The starting design is a helical minibinder of 66 residues that lies against the strands and neighbouring loops of a SpoIIAA-like protein from Thermomonas. Every structure here, and every gain, loss or tie, is computed rather than measured.

Target: MTLPRILEGEGFRIYLSQEAGYLRAQVGDGCDSQAVSVAYWTLLGNLCRETGTTRLLVVETLQDTVELTEIQPVIDAMVASGLQAVRIAFVELLDDLEGSEYGEILCRERGITIRTFNDEQAARHWLLYGQ

Starting design: QSLRERFKELANELIELLSKSKSKKDRDFVLFLKSILDDPDVIADMTDENAKDLIDTAEEMKEEAQ

This is the structural model for those sequences.
């Protein structure tokens, strides 16, 4: 697969580019839900495996968010698609910090290295140089 | 003119045209275009097939905006 490119999903698009040191995936053009999140994280996990990606920047621009009571299948999909092997910076522009912090804890308990940001430059810096 | 250079010109045109669009889809596309243009390695690694596909998408977005 060659980059940059646009992938079409059911109810979303993923805009992909290979940046210096990480894969950038902007997920937008739709409304988030449990089903949409399961789908795009599965696609991203498969993509990371296929390309040997170990650093992933996700910029989510979807409308709405996944309810906290519905988040476990999303995390299950992230594990099933191999994202435990990938350092993930997650940029959420809708400013749902409370839900994002809960999701980070659940992901970390499953061995997923993920942090949430509301600023892409901060996310990029942590992804490349943090810790 | 190479397809990569043609894409760069079209992308800059769309950024100007669509940056303040009421359509979230248009602004999301602009965000992606800016990320590509900000990284010279992304442009340098672009194949003719990538460039052609992105040009086609960008032209569709431009026509829909007018």
């Amino acid at each position: 697969m060659t980059l940059p490119r646009i992938l079409e999903g059911e109810g979303f698009r993923i805009y992909l580019s290979q940046e210096a040191g990480y894969l950038r995936a902007q997920v937008g053009d739709g409304c988030d839900s449990q089903a949409v999140s399961v789908a795009y994280w599965t696609l991203l996990g498969n993509l990371c495996r296929e390309t040997g990606t170990t650093r992933l920047l996700v910029v989510e621009t979807l409308q709405d968010t996944v309810e906290l009571t519905e988040i476990q299948p999303v995390i299950d999909a992230m594990v099933a698609s191999g994202l435990q092997a990938v350092r993930i910076a997650f940029v959420e522009l809708l400013d749902d910090l409370e839900g994002s912090e809960y999701g980070e804890i659940l992901c970390r308990e499953r061995g997923i290295t993920i942090r949430t940001f509301n600023d892409e430059q901060a996310a990029r810096h942590w992804l490349l140089y943090g810790q | 003119q190479s397809l990569r250079e043609r894409f760069k010109e079209l992308a800059n045109e769309l950024i100007e045209l669509l940056s303040k669009s009421k359509s979230k889809k248009d602004r999301d596309f602009v965000l992606f275009l800016k990320s590509i243009l900000d990284d010279p390695d992304v442009i340098a690694d672009m194949t003719d097939e990538n460039a052609k596909d992105l040009i086609d998408t960008a032209e569709e977005m431009k026509e829909e905006a007018q």

The binder's second helix supplies much of the interface. Its Lys24, Lys25 and Asp28 face a polar patch around target Gln26, Asp29, Thr61 and Gln63, while its Phe29 and Phe32 rest on target Tyr15. Further along, binder Ile36, Val42, Met46 and Leu54 gather around target Pro4, and the fourth helix also reaches target Thr2 and Ile6. Each mutant is made from the best design so far, called the working design, and compared with it.

Does Asp28Asn weaken the predicted interaction between binder and target? Yes, it does. The amide keeps this second-helix position's hydrogen bonds to target Gln26 and Thr61 and adds one to Asp29, so the contacts do not explain the loss. The aspartate's negative charge may matter, and Asp28 stays.

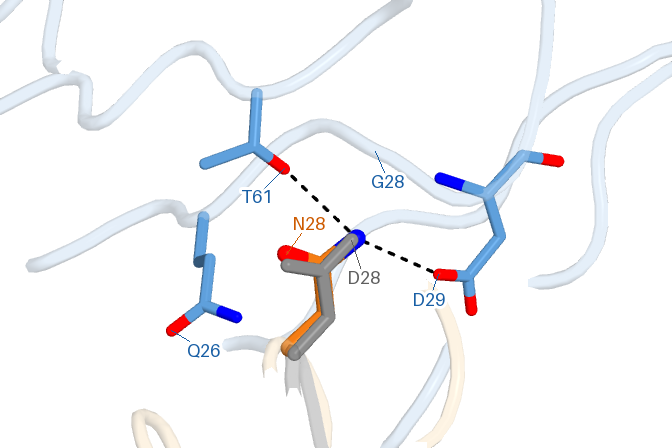
Asp28Asn is shown with target Gln26, Asp29 and Thr61, the old side chain in gray, the new one in orange and target residues in blue. The close-ups each come from a single predicted structure, whose polar contacts are dashed; the description keeps to bonds found in a majority of the models.

Could Phe29Thr + Leu31Ile + Val42Ala + Leu54Lys cost the binder some of its modelled grip? Yes, the grip loosens greatly, and no reliable bound arrangement emerges. Binder Phe29 lay against target Tyr15, Leu31 against Gln26, Val42 against Pro4, and Leu54 against Pro4 and Ile6. Trimming nonpolar side chains while bringing a charge into that packing is a plausible cause, though no single substitution can be blamed.

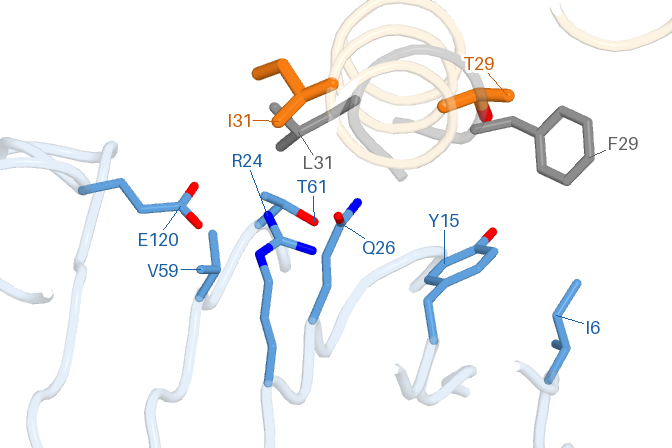
Leu31Ile and Phe29Thr are overlaid on the earlier pose near target Ile6, Tyr15 and Gln26.

Would you kindly let me know whether Lys24Leu + Phe29His + Leu31Phe + Phe32Ile is predicted to improve on the working design? No, it is a long step backward, with the binder's placement left uncertain. Binder Lys24 hydrogen-bonded to the backbone of target Thr61, which a leucine side chain cannot do. Both phenylalanines on target Tyr15 are also replaced, so polar and nonpolar contacts may suffer together.

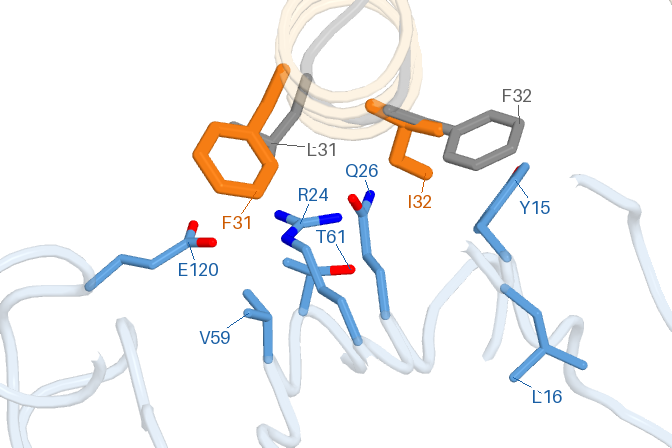
Phe32Ile and Leu31Phe are overlaid on the earlier pose near target Tyr15, Leu16 and Gln26.

Does Lys24Arg + Lys25Arg + Phe32Leu + Met46Lys improve predicted binding? No, it makes binding far worse, and the new contacts cannot be trusted. The arginines preserve charge, but binder position 32 loses the ring that covered target Ile6 and Tyr15, and a charged lysine replaces the loop methionine beside target Pro4. Either could disturb the nonpolar packing.

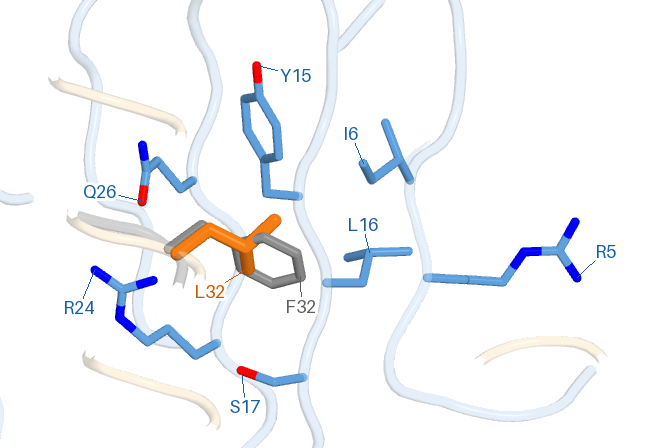
Phe32Leu is overlaid on the earlier pose beside target Ile6, Tyr15 and Leu16.

Can you tell me whether Lys24Ile + Lys25Gln + Leu31Phe + Phe32Pro affects computed binding? It seems to: binding weakens sharply, with no dependable complex. All these positions lie in the second helix. Proline removes the aromatic contact with target Ile6 and Tyr15 and, lacking a backbone amide hydrogen, may distort the helix, although the other substitutions could contribute.

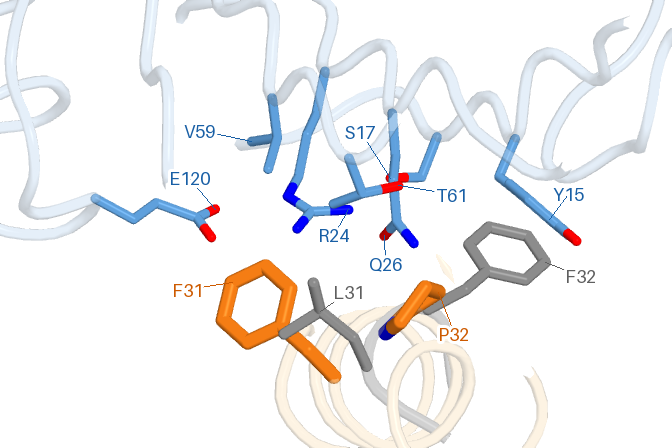
Phe32Pro and Leu31Phe are overlaid on the earlier pose near target Tyr15, Arg24 and Gln26.

Does Lys24Ser + Asp39Arg + Val42Lys + Leu54Phe weaken the modelled interaction? Yes, severely, and the binder finds no clear seat. Its loop residue Asp39 sat near the like charge of target Glu19, so arginine looks attractive in isolation. Any benefit may be swamped by a charge at binder position 42 and a bulky ring at 54, where aliphatic side chains met target Pro4.

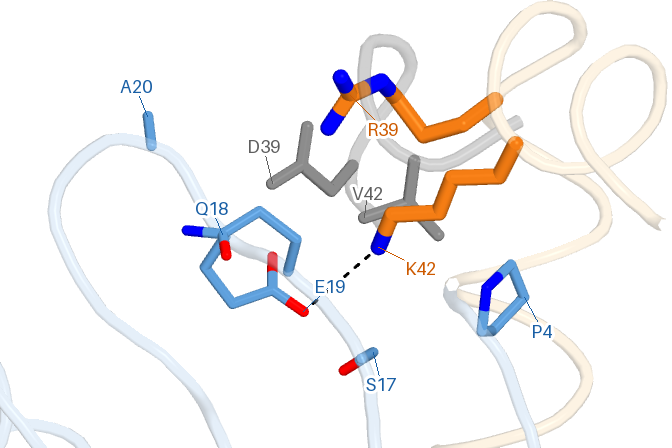
Val42Lys and Asp39Arg are shown with target Pro4, Ser17 and Glu19.

Could Thr57Glu cost the binder some of its predicted grip? No, the grip tightens. This fourth-helix position still touches target Ile6, and the longer, negative side chain now forms a salt bridge with target Arg13, the likely source of the gain. Elsewhere, binder Lys25 no longer sits near that arginine's like charge or against target Asp29. Glu57 joins the working design.

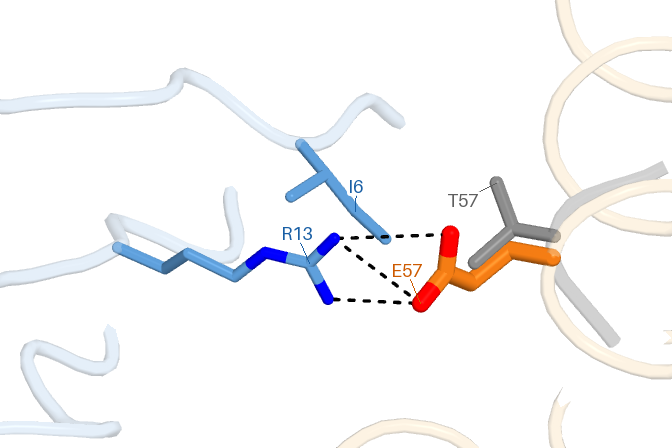
Thr57Glu is shown with target Ile6 and Arg13.

Is the Lys25Ser mutant predicted to be an improvement on the working design? No, the two are roughly equal. Lysine and serine alike only graze target Asp29, which suggests that this second-helix position contributes little here. Binder Phe29 shifts from target Tyr15 to Ile6 with no net benefit, and Lys25 is retained.

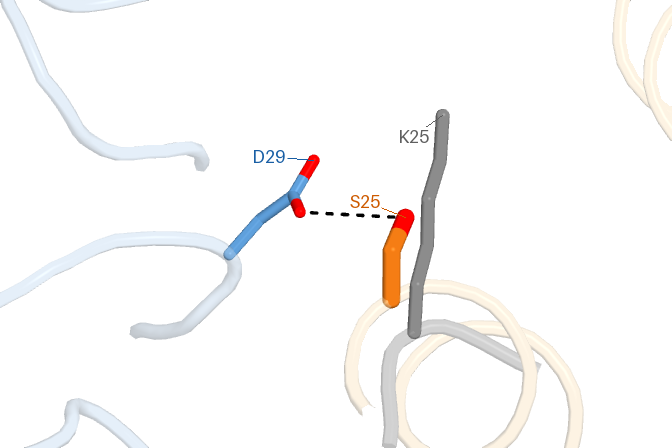
Lys25Ser is shown beside target Asp29.

Does Lys24Asn improve computed binding to the target? Yes. Early in the second helix, asparagine trades lysine's hydrogen bond to the backbone of target Thr61 for one to Gln63, while still resting against Gln63. Binder Asp28 also takes over from Phe29 in touching target Tyr15. A short amide may fit this polar loop better, and Asn24 is carried forward.

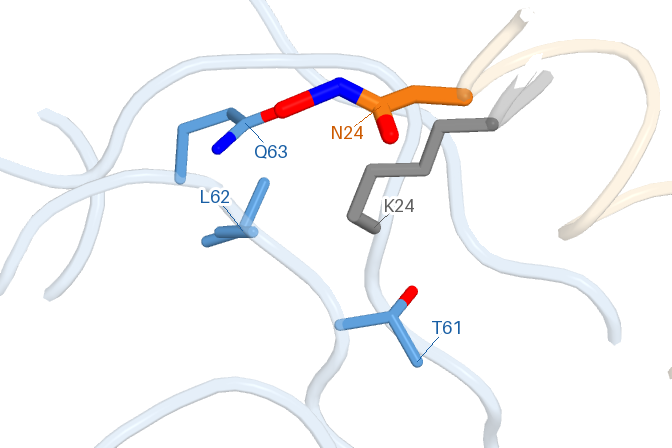
Lys24Asn is shown with target Thr61, Leu62 and Gln63.

Can you tell me whether Asn24Thr + Asp28Ile + Leu54Ala + Glu57Arg affects predicted binding? It seems to: binding weakens drastically, and the binder cannot be placed reliably. Isoleucine cannot make the side-chain hydrogen bonds of binder Asp28, alanine offers less surface to target Pro4 and Ile6, and arginine puts a positive charge where glutamate paired with target Arg13. Each is a plausible contributor.

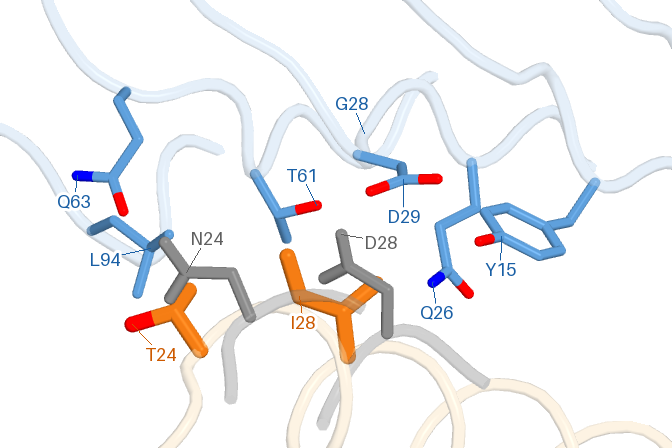
Asp28Ile and Asn24Thr are overlaid on the earlier pose near target Gln26, Asp29, Thr61 and Gln63.

Does Lys25Ser + Leu31Met + Val42Ile + Asn50Ser weaken the computed interaction? No, the interaction tightens. Binder Ser25 hydrogen-bonds to target Asp29 and removes a positive charge near target Arg13. Flexible Met31 keeps leucine's contact with target Gln26 and extends to Thr61 and Leu93.

In the third helix, Ile42 stays on target Pro4 but no longer touches Ser17. In the fourth, Ser50 keeps a hydrogen bond to the Pro4 backbone and releases target Thr2, which binder Thr47 and Glu49 now engage. Methionine's reach is an appealing explanation, since Lys25Ser alone was neutral in an earlier background, but its effect is not isolated. All four substitutions enter the working design.

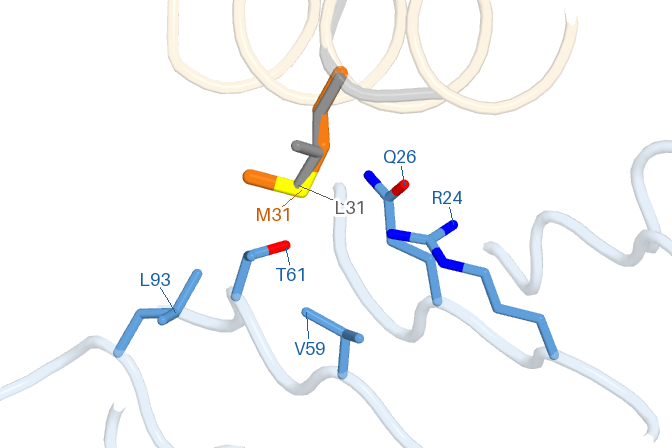
Leu31Met is shown with target Gln26, Thr61 and Leu93.

Could Asp28Tyr cost the binder some of its expected grip? Yes, a great deal, leaving no convincing bound arrangement. Binder Asp28 sat against target Tyr15 and hydrogen-bonded to Thr61, to the backbone of Asp29 and, through its own backbone, to Gln26. A large aromatic ring probably cannot fit that close polar network.

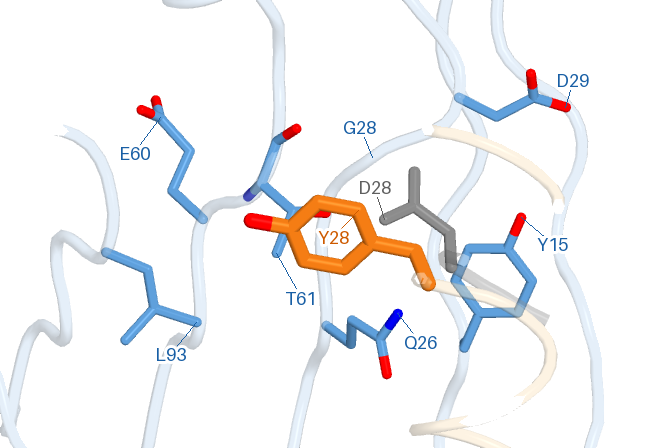
Asp28Tyr is overlaid on the earlier pose among target Tyr15, Gln26, Asp29 and Thr61.

Would you let me know whether Asn24Leu + Asp28Glu + Glu49Tyr + Glu57Asp is predicted to be an improvement? No, it is a large step backward, with the new contacts unresolved. Binder positions 28 and 57 keep their charge but change length, which could misalign the hydrogen bond to target Thr61 and the salt bridge to Arg13. The binder's partners for target Gln63 and Thr2 change too, so the cause remains open.

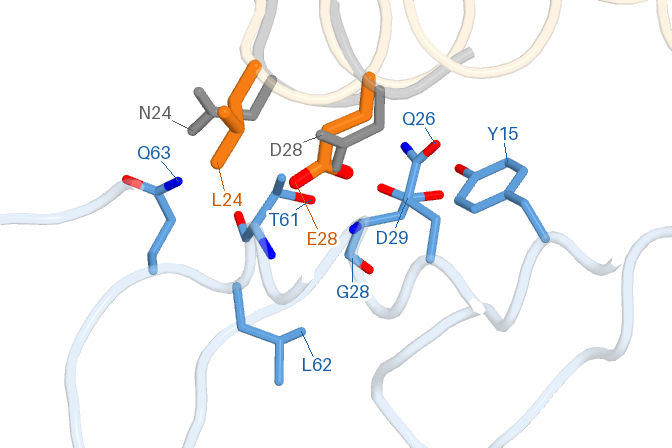
Asp28Glu and Asn24Leu are overlaid on the earlier pose near target Asp29, Thr61 and Gln63.

Does Ile36Tyr improve modelled binding? No, it makes binding much worse, and the binder's position becomes uncertain. Ile36, late in the second helix, belongs to the nonpolar cluster around target Pro4. Tyrosine is longer and ends in a hydroxyl, so it probably crowds a space suited to a compact aliphatic group.

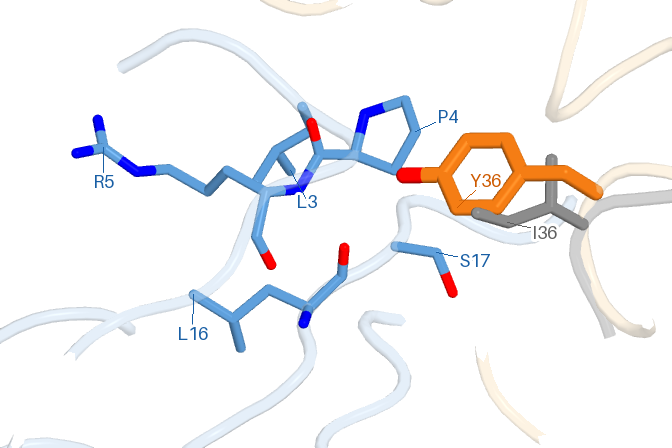
Ile36Tyr is overlaid on the earlier pose near target Pro4, Leu16 and Ser17.

Can you tell me whether Phe32Gln affects how the binder is predicted to bind? It seems to: binding weakens greatly, and no trustworthy complex remains. In the working design, Phe32 nestles among target Pro4, Ile6, Tyr15 and Leu16. This lone substitution shows that the position matters in itself, presumably because a polar amide cannot replace a broad ring on a hydrophobic patch.

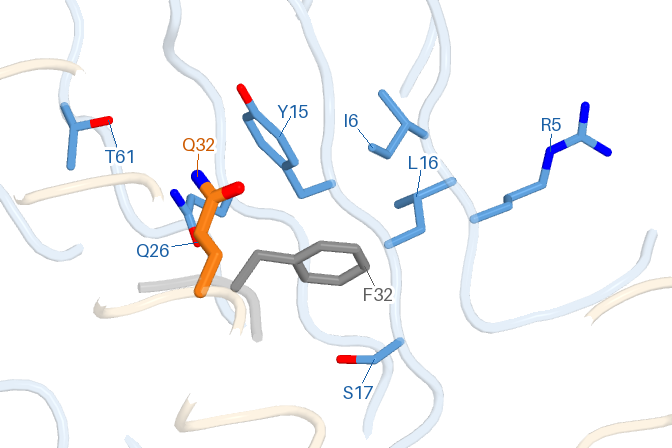
Phe32Gln is overlaid on the earlier pose among target Ile6, Tyr15 and Leu16.

Does Asn24Gln weaken the predicted interaction? No, it is essentially unaffected. The longer amide still touches target Gln63, reaches Asp29 and hydrogen-bonds to the backbones of Gly30 and Thr61. Binder Ser25, however, loses its hydrogen bond to target Asp29, which may offset those additions. The working design keeps Asn24.

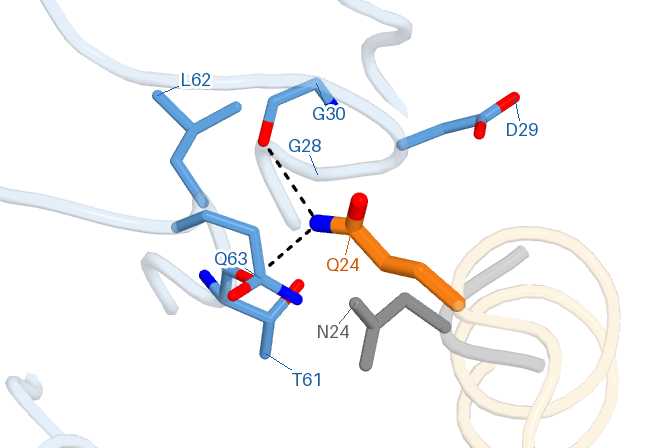
Asn24Gln is shown with target Asp29, Gly30, Thr61 and Gln63.

Could Phe32Met + Ile42Trp + Met46Thr + Leu54Asp cost the binder some of its computed grip? Yes, the grip loosens severely, with no clear docking arrangement. Every replaced residue touched target Pro4. The cluster loses its phenylalanine and receives a bulky tryptophan, a short polar threonine and a charged aspartate, so both its shape and its hydrophobic character probably suffer.

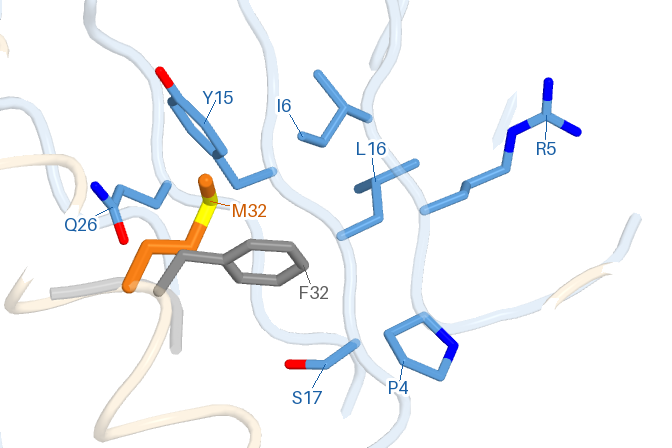
Phe32Met is overlaid on the earlier pose among target Pro4, Ile6, Tyr15 and Leu16.

Is Phe32Leu + Ser50Arg + Leu54Met + Glu57Met predicted to improve on the working design? No, it falls far behind, and its placement is unreliable. Methionine cannot form the salt bridge to target Arg13, and a large arginine replaces the serine bonded to the backbone of target Pro4. Leucine at binder position 32 again accompanies a large loss, but again alongside other substitutions.

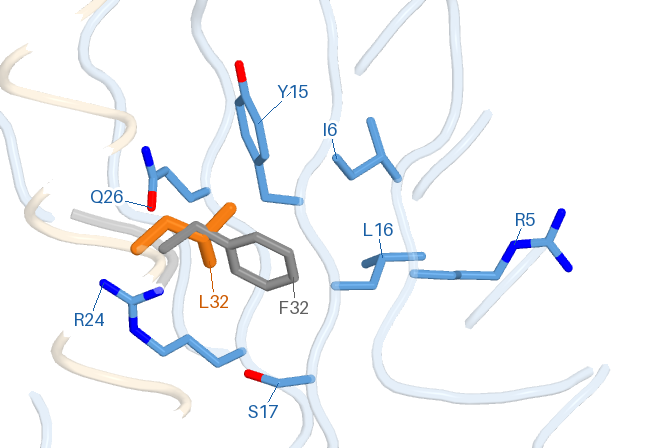
Phe32Leu is overlaid on the earlier pose near target Ile6, Tyr15 and Leu16.

The best design overall carries Lys24Asn + Lys25Ser + Leu31Met + Val42Ile + Asn50Ser + Thr57Glu. It is predicted to bind far better than the starting design, and its interface is modelled with confidence.

Final design: QSLRERFKELANELIELLSKSKSNSDRDFVMFLKSILDDPDIIADMTDESAKDLIDEAEEMKEEAQ

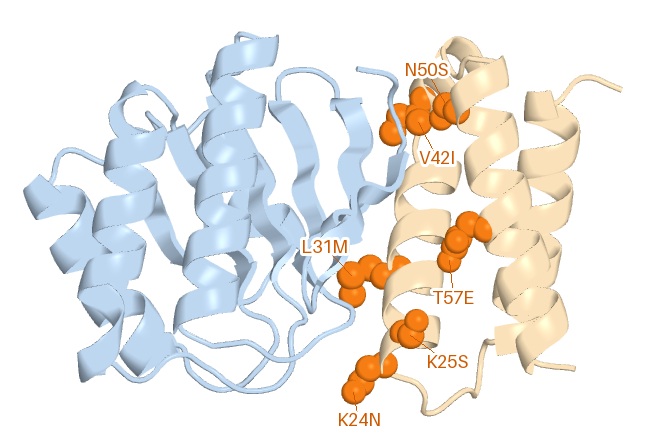
The whole final complex is shown with the target in pale blue, the binder in pale orange and the side chains that differ from the start as orange spheres.

Against this target, the predictions favor a hydrophobic centre: binder Phe32 on target Pro4, Ile6, Tyr15 and Leu16, with binder Ile36, Ile42, Met46 and Leu54 around Pro4. Beside it they favor a short, acidic Asp28 hydrogen-bonded to target Thr61 and the Asp29 backbone. At the edges, they favor binder Glu57 opposite target Arg13 and a neutral amide, asparagine or glutamine, at binder position 24 near target Gln63. Small serines at binder positions 25 and 50, a flexible methionine at 31 and isoleucine at 42 are supported as a group.

The clearest things to avoid, each predicted to hurt on its own, are glutamine at binder position 32, tyrosine at 28 or 36 and, less severely, asparagine at 28. More tentatively, because the evidence comes from combined substitutions, the predictions favor keeping charged or oversized side chains out of the cluster around target Pro4, keeping proline out of the second helix, and preserving the glutamate that reaches target Arg13.